The target is a tetratricopeptide repeat family protein from an uncultured Gammaproteobacteria bacterium.

Target sequence: MLKADKNNCRIAASLIGNFYLHGKYGVKKDVNETIYWHRKAFFENEDIDAGLDLAIFYKNLAIKNKDNALHKKSIEVYQKMPPSTIISLLLH

Starting minibinder sequence: SPEEILNKLIKAFKKLKGKSIKALKKLLELVIEFAAYVQKFVVELYEDEEEDEEDEELEEEYFEILDELDDLILKIKDAIKKKKKKKAKKKKKQ

Modelled complex:
Amino acid sequence: MLKADKNNCRIAASLIGNFYLHGKYGVKKDVNETIYWHRKAFFENEDIDAGLDLAIFYKNLAIKNKDNALHKKSIEVYQKMPPSTIISLLLH
Amino acid sequence: SPEEILNKLIKAFKKLKGKSIKALKKLLELVIEFAAYVQKFVVELYEDEEEDEEDEELEEEYFEILDELDDLILKIKDAIKKKKKKKAKKKKKQ
Repeated sequence: MLKADKNNCRIAASLIGNFYLHGKYGVKKDVNETIYWHRKAFFENEDIDAGLDLAIFYKNLAIKNKDNALHKKSIEVYQKMPPSTIISLLLH
Repeated sequence: SPEEILNKLIKAFKKLKGKSIKALKKLLELVIEFAAYVQKFVVELYEDEEEDEEDEELEEEYFEILDELDDLILKIKDAIKKKKKKKAKKKKKQ
């Protein structure tokens, strides 16, 4: 397998998730497909940008549906991102 | 107060906007940690069954802060993307 092919596969998951998020290229907006592909991009391919989009998407859906389980899923995504070691930025 | 912390994070982004990708990533990590913290507080309000009008007003305040944090996250993400594009373009010109 070539390195370029692996990078294209990683990018493809987040792109497909965005297609369903925005209803692009003939696909209809679909909550479950958006979640599936963004989760794949973040958890399998370490796509941090997809993880940010996923956490925001879960939060917005949680507010809309008044669903605490979705809030907890959003928090879980944030907590699985690399931890910050820069407390000094808070002091400025 | 959560609003004060939000304002400090917004100020930090304005100072770091022209700086390195590394500095922007570190700020993004901090904003993410704070967003998770605020959202945890919302979860705790919902799990407290003693609801009153003060809780509803506080909930609405936290939703506004979360929306502003989402906007800040997206702005930092976009700033990092733009810097990566500029660096890639510069290397190809060599």

Every structure and binding effect described here is a computational prediction, not a measurement.

## Design 1: positions 32 and 77

Does Ile32Met + Lys77Arg confer improved recognition of the target? Yes, predicted recognition improves. On binder helix 2, Met32 keeps isoleucine's contacts with target Leu52, Tyr78 and Met81. On helix 3, Arg77 keeps lysine's salt bridge to target Asp53 and its packing against Asp49 and Leu52. Binder Ala36 also gains contact with target Ile75. Flexible methionine or arginine's broad charged group may fit better, but their effects cannot be separated. This design becomes the template, the best so far, on which further substitutions are made.

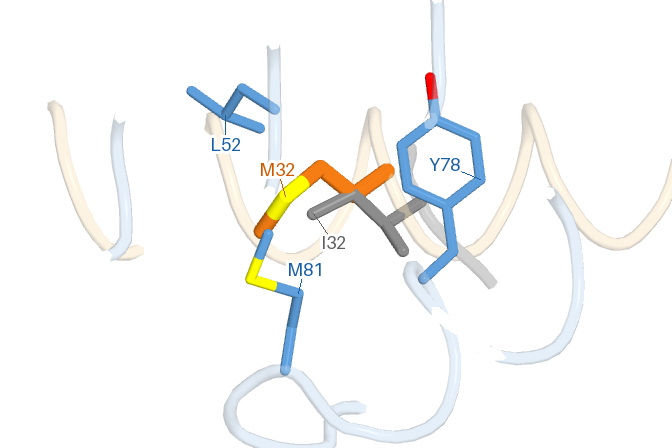
Ile32Met, with the old side chain gray, the new one orange, and target Leu52, Tyr78 and Met81 blue. The close-ups each come from a single predicted structure, whose polar contacts are dashed; only those that persist from model to model count as bonds in the text.

## Design 2: positions 33, 36 and 43

Does Glu33Asp + Ala36Tyr + Val43Glu render the binder less effective at binding the target? Yes, it is predicted to be far less effective. Along the template's helix 2, Glu33 hydrogen-bonds to the backbone of target Ser84, Ala36 meets target Ile75 and Tyr78, and Val43 meets target Asn68, His71 and Lys72. The variant cannot be placed reliably, so crowding by tyrosine or a poorly accommodated glutamate charge remains conjecture.

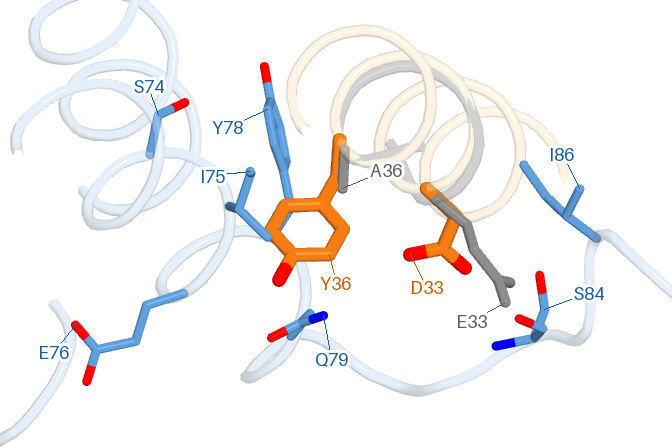
Glu33Asp + Ala36Tyr laid onto the template's pose, near target Ile75, Tyr78 and Ser84.

## Design 3: position 77

Will Arg77Tyr let the binder engage the target more strongly? No, less strongly, according to the prediction. Tyrosine rests against target Ile48, Asp49 and Leu52 but gives up the salt bridge to Asp53. Added packing apparently cannot replace a positive charge beside this acidic patch, and the template keeps Arg77.

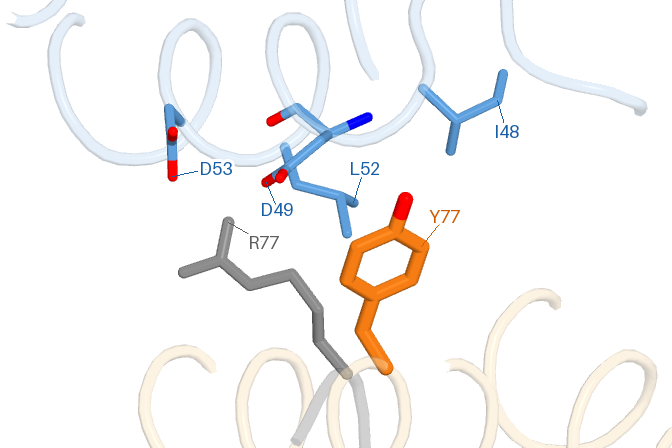
Arg77Tyr beside target Ile48, Asp49, Leu52 and Asp53.

## Design 4: positions 33, 35 and 39

Does Glu33Phe + Ala35Ser + Gln39Leu improve recognition of the target? Yes, computed recognition improves. On helix 2, Leu39 trades glutamine's hydrogen bonds to target His71 and Ser74 for packing against Ser74 and Tyr78, while still meeting Lys59 and Ile75. Binder position 33 switches from target Ser84 to Ile87, Ser35 stays against target Tyr78, and binder Ala36 loses target Ile75. Leucine plausibly suits its partly hydrophobic surroundings, though no substitution is tested alone. All three enter the template.

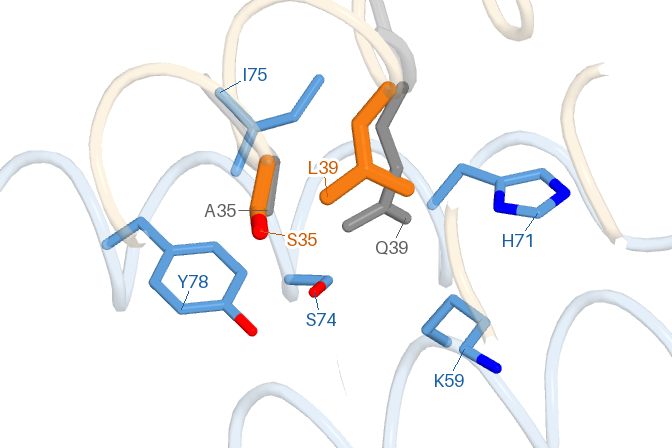
Gln39Leu + Ala35Ser among target Lys59, His71, Ser74, Ile75 and Tyr78.

## Design 5: position 90

Does Lys90Ala make the binder less effective? No, it is predicted to be about equally effective. Neither side chain, near the end of helix 3, holds a lasting contact with the target. A new contact between binder Leu30 and target Leu90 brings no evident benefit, and the template is unchanged.

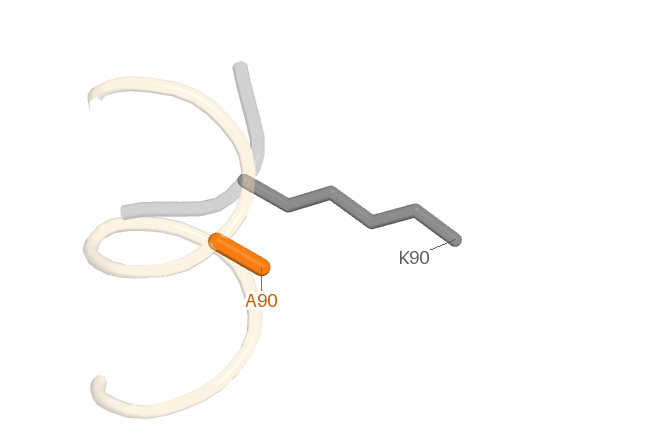
Lys90Ala, with no target residue close enough to draw.

## Design 6: positions 26, 35 and 81

Will Lys26Val + Ser35Phe + Lys81Asn let the binder engage more strongly? No, predicted engagement is much weaker, and no dependable bound arrangement emerges. In the template, Lys26 has no regular partner, Ser35 lies against target Tyr78, and Lys81 on helix 3 forms a salt bridge with target Asp49. Phenylalanine may be too bulky, and neutral asparagine cannot keep that bridge; either could contribute.

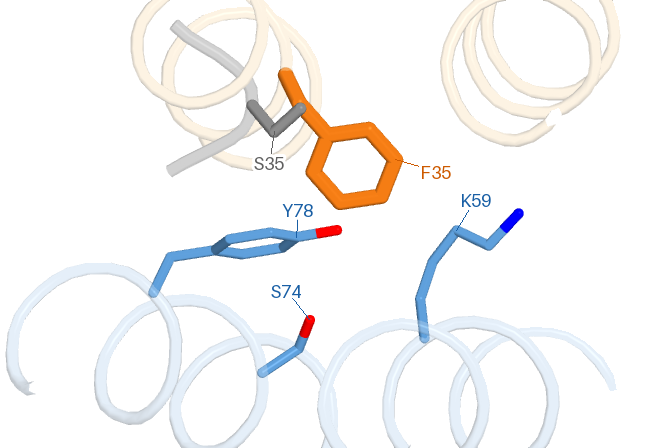
Ser35Phe near target Lys59, Ser74 and Tyr78.

## Design 7: positions 36, 43 and 75

Does Ala36Ile + Val43Ile + Lys75Asp confer improved recognition? No; predicted recognition is essentially unaffected. Binder Ile36 keeps target Tyr78 and adds Leu91. Binder Ile43 preserves valine's backbone hydrogen bond to target Asn68 and its packing against Asn68, His71 and Lys72, as suits a conservative exchange. Binder position 75 stays out of the interface. The template stands.

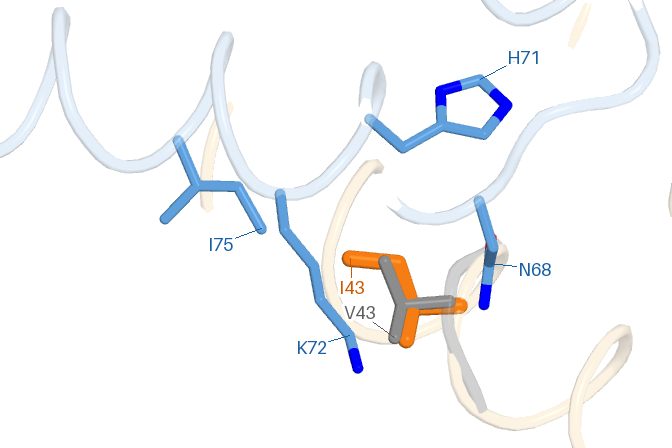
Val43Ile against target Asn68, His71, Lys72 and Ile75.

## Design 8: positions 39, 63 and 67

Does Leu39Asn + Phe63Leu + Asp67His render the binder less effective? Yes, far less effective in the prediction. Binder Asn39 hydrogen-bonds to target His71 but loses Lys59, Ser74 and Tyr78, and binder Ser35 also loses Tyr78. On helix 3, Leu63 still meets target Ile63, while His67 only grazes target Lys59, where aspartate made a salt bridge. Lost hydrophobic packing and charge pairing probably outweigh the new packing of binder Asp70 against that lysine.

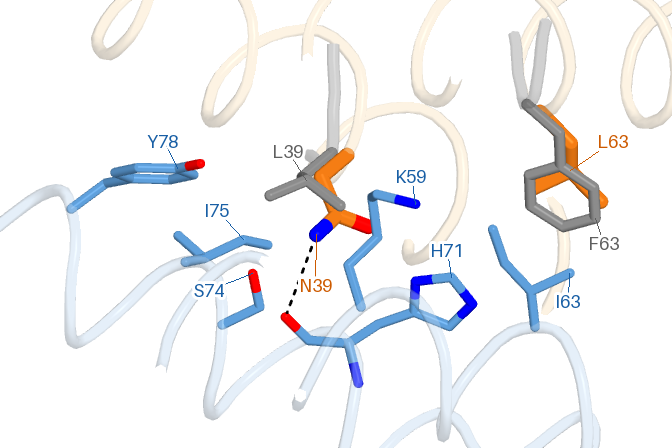
Leu39Asn + Phe63Leu near target Lys59, Ile63, His71 and Tyr78.

## Design 9: position 33

Will Phe33Gln let the binder engage the target more strongly? Yes, it is expected to engage more strongly. Both side chains reach from helix 2 to target Ile87, so the contacts do not explain the gain. A polar amide may simply suit this spot better than a large ring. Gln33 joins the template.

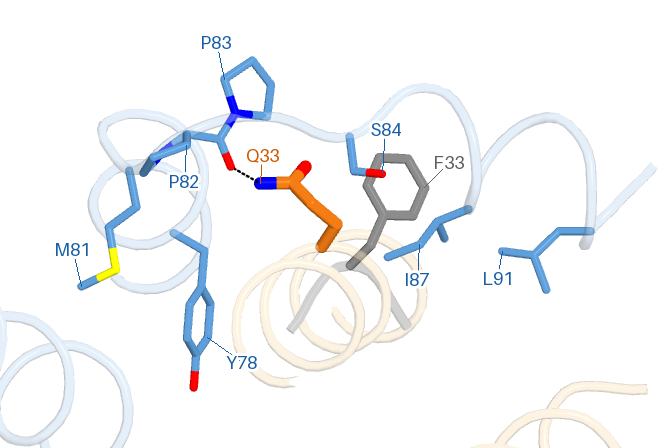
Phe33Gln near target Met81, Ser84, Ile87 and Leu91.

## Design 10: position 36

Does Ala36Ile alone improve recognition of the target? No; computed recognition stays about the same. Isoleucine keeps the contact with target Tyr78 and extends to Gln79. There seems to be room for a branched side chain but no reward for it, so the template retains Ala36.

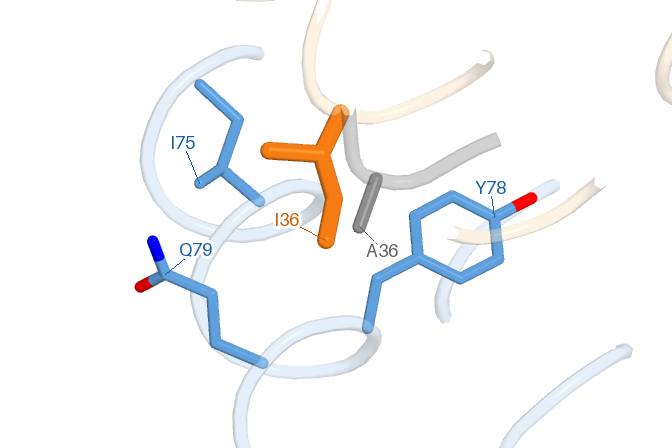
Ala36Ile beside target Ile75, Tyr78 and Gln79.

## Design 11: positions 36 and 70

Does Ala36Ile + Asp70Ser leave the binder less effective? No; it is modelled as about equally effective. Binder Ile36 again meets target Tyr78 and Gln79. On helix 3, Ser70 stays against target Ile56 and replaces the salt bridge to Lys59 with a hydrogen bond, suggesting that a small polar group suffices. Neither substitution is kept.

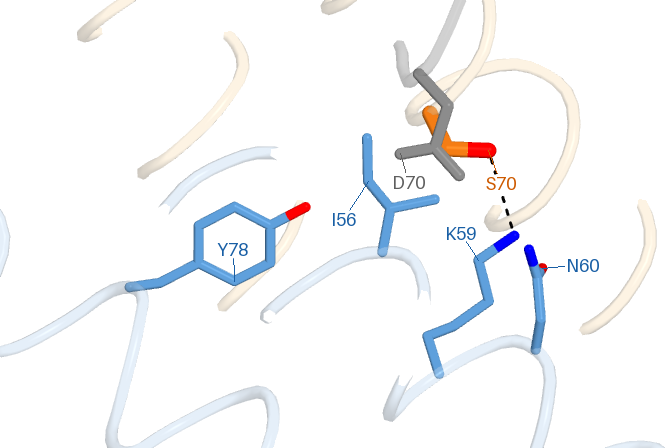
Asp70Ser near target Ile56, Lys59, Asn60 and Tyr78.

## Design 12: positions 37 and 63

Will Tyr37Ser + Phe63Glu let the binder engage more strongly? No, about as strongly, by prediction. Binder position 37 has no consistent partner before or after, and Glu63 leans on target Ile63 as phenylalanine does. That contact apparently needs no aromatic ring. The template stays as it is.

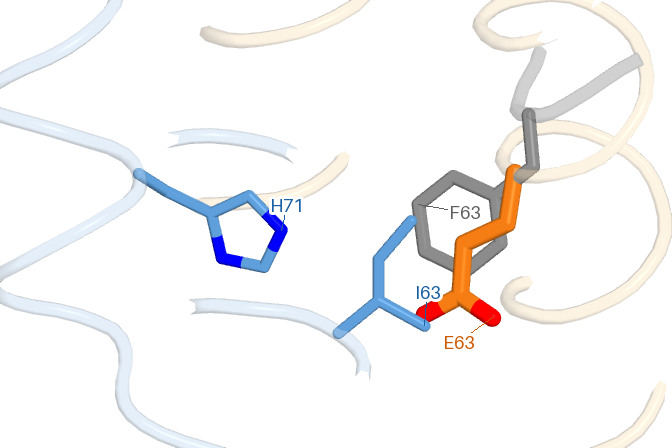
Phe63Glu beside target Ile63 and His71.

## Design 13: position 46

Does Tyr46Arg confer improved recognition? No; predicted recognition hardly changes. Late in helix 2, tyrosine lies against target Lys66, Asn68 and His71. Arginine loses the histidine but adds a hydrogen bond to the backbone of target Lys66, in a loop. The trade seems even, and Tyr46 remains.

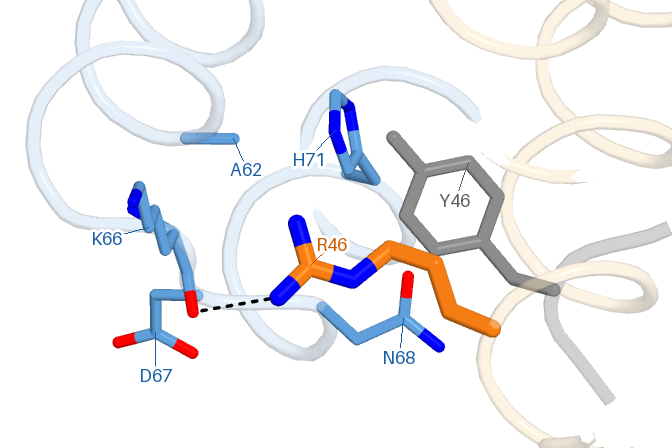
Tyr46Arg near target Lys66, Asp67, Asn68 and His71.

## Design 14: positions 35, 37 and 70

Does Ser35Ala + Tyr37Ile + Asp70Glu render the binder less effective? Yes, predicted binding is far poorer, with no trustworthy placement on the target. Binder Ala35 sits against target Tyr78 in earlier designs, and binder Tyr37 lies outside the interface. Suspicion therefore falls on Glu70, perhaps too long for aspartate's place by target Ile56 and Lys59, but this design does not isolate it.

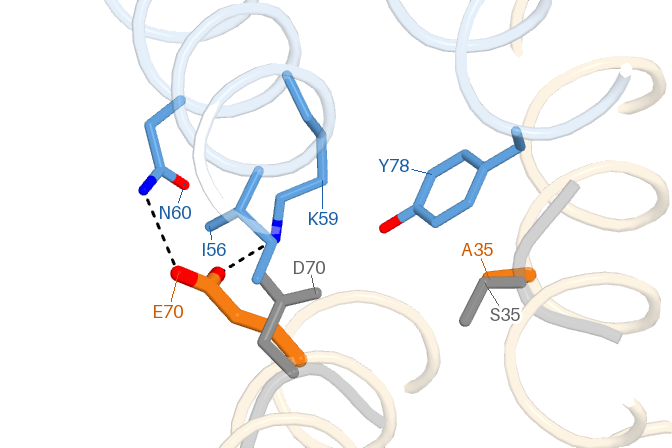
Asp70Glu + Ser35Ala near target Ile56, Lys59, Asn60 and Tyr78.

## Design 15: position 25

Will Lys25Val let the binder engage the target more strongly? Yes, predicted engagement is stronger. Lysine, early in helix 2, makes no lasting contact, whereas valine nestles against target Ser84, Ile87 and Ser88. Binder Arg77 and Ile80 also reach target Leu91, and Arg77 exchanges a hydrogen bond to the backbone of target Asp49 for a salt bridge. A compact hydrophobic residue may help seat this end of the interface. Val25 enters the template.

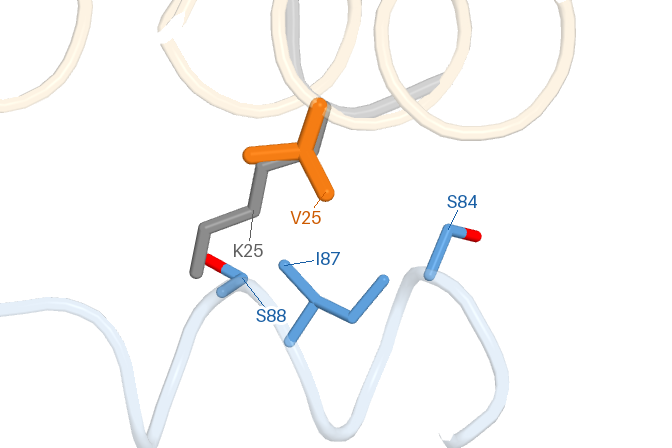
Lys25Val by target Ser84, Ile87 and Ser88, with the old binder laid onto the new pose.

## Design 16: position 47

Does Glu47Arg improve recognition of the target? No; modelled recognition is about the same. Reversing this helix 2 charge removes the salt bridge to target Lys72, and arginine finds no regular partner. The bridge probably contributes little, as is common where water competes for the charges. The template keeps Glu47.

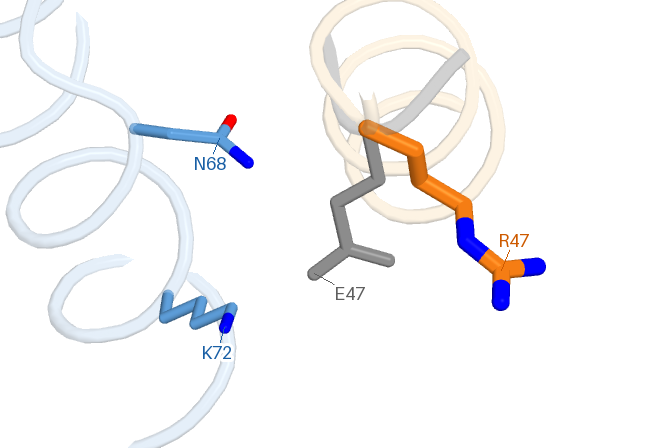
Glu47Arg near target Asn68 and Lys72.

## Design 17: position 46

Does Tyr46Arg make the binder less effective now that Val25 is present? No; it is predicted to be about equally effective. Arginine again trades target His71 for a hydrogen bond to the Lys66 backbone, suggesting that this end of the interface is indifferent to the distant valine. The substitution is not carried forward.

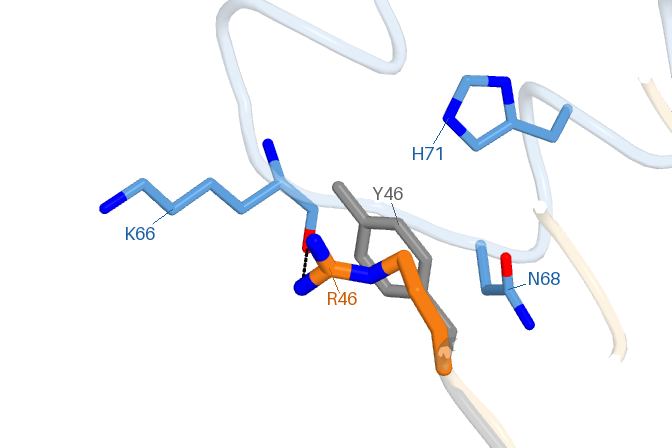
Tyr46Arg beside target Lys66, Asn68 and His71.

## Design 18: positions 25 and 77

Will Val25Met + Arg77Tyr let the binder engage more strongly? No, far less strongly in the prediction. Binder Met25 keeps target Ser84 and Ile87 but loses Ser88. Tyr77 forfeits the salt bridges to target Asp49 and Asp53, and both it and binder Ile80 lose target Leu91. New contacts from binder Glu29 to target Ser84 and binder Lys84 to target Leu91 do not compensate. Design 3 implicates the missing charge; methionine's share is uncertain.

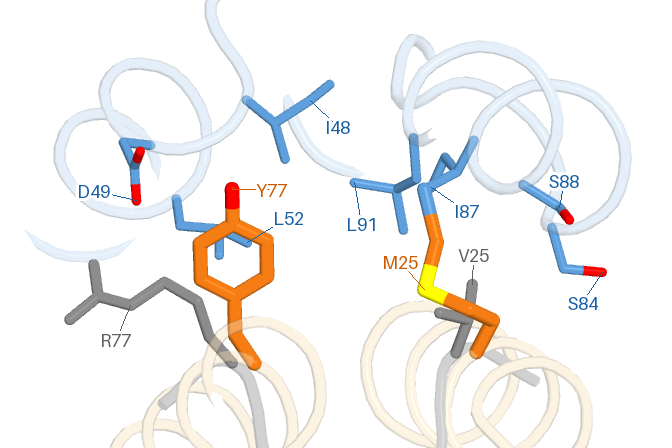
Arg77Tyr + Val25Met near target Asp49, Leu52, Ser84, Ile87 and Leu91.

## Design 19: position 36

Does Ala36Pro confer improved recognition? No, predicted recognition worsens sharply, and the binder's placement becomes uncertain. Alanine and isoleucine both sit against target Tyr78, so size is an unlikely cause. Proline lacks the backbone hydrogen needed for helical hydrogen bonding and probably distorts helix 2.

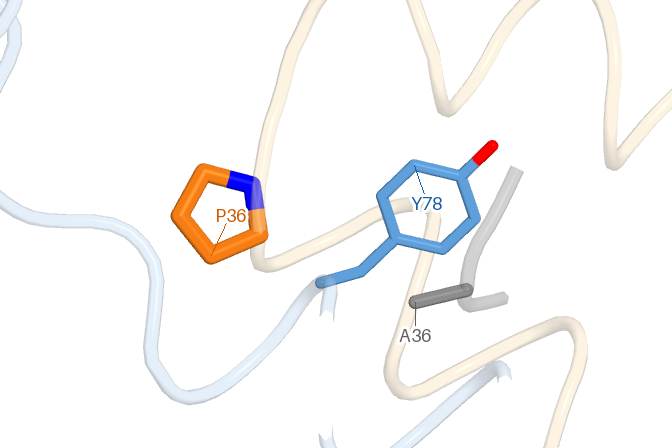
Ala36Pro laid onto the template's pose, beside target Tyr78.

## What the predictions favor

Design 15 is the best overall and is predicted to bind far better than the start. Relative to that sequence, it carries Lys25Val + Ile32Met + Glu33Gln + Ala35Ser + Gln39Leu + Lys77Arg.

Final sequence: SPEEILNKLIKAFKKLKGKSIKALVKLLELVMQFSAYVLKFVVELYEDEEEDEEDEELEEEYFEILDELDDLILKIRDAIKKKKKKKAKKKKKQ

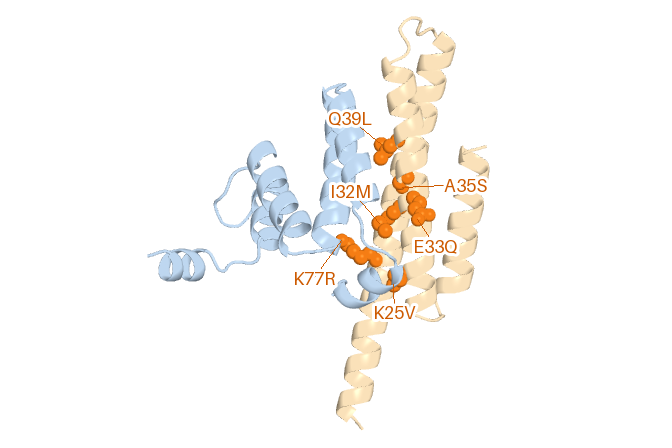
The final complex, with the target pale blue, the binder pale orange and side chains that differ from the start as orange spheres.

On binder helix 2, the predictions favor hydrophobic side chains around target Tyr78, supplied by Met32 and Leu39, although neither is tested alone. Between them, position 35 appears to need a small residue, and position 36 accepts alanine or isoleucine. Valine is favored over lysine at 25, facing target Ser84, Ile87 and Ser88, and glutamine over phenylalanine at 33.

On helix 3, they favor complementary charge: Arg77, accompanied by Lys81, at the target's acidic patch of Asp49 and Asp53, and Asp67 with a short aspartate or serine at 70 facing target Lys59. Binder positions 46, 47, 63 and 90 tolerate the substitutions tried in otherwise neutral designs.

The clearest things to avoid are proline at 36 and tyrosine in place of the positive charge at 77. Aromatic bulk at 35 or 36, glutamate at 43 or 70, asparagine at 39 and histidine at 67 also deserve caution, though each appears only alongside other substitutions.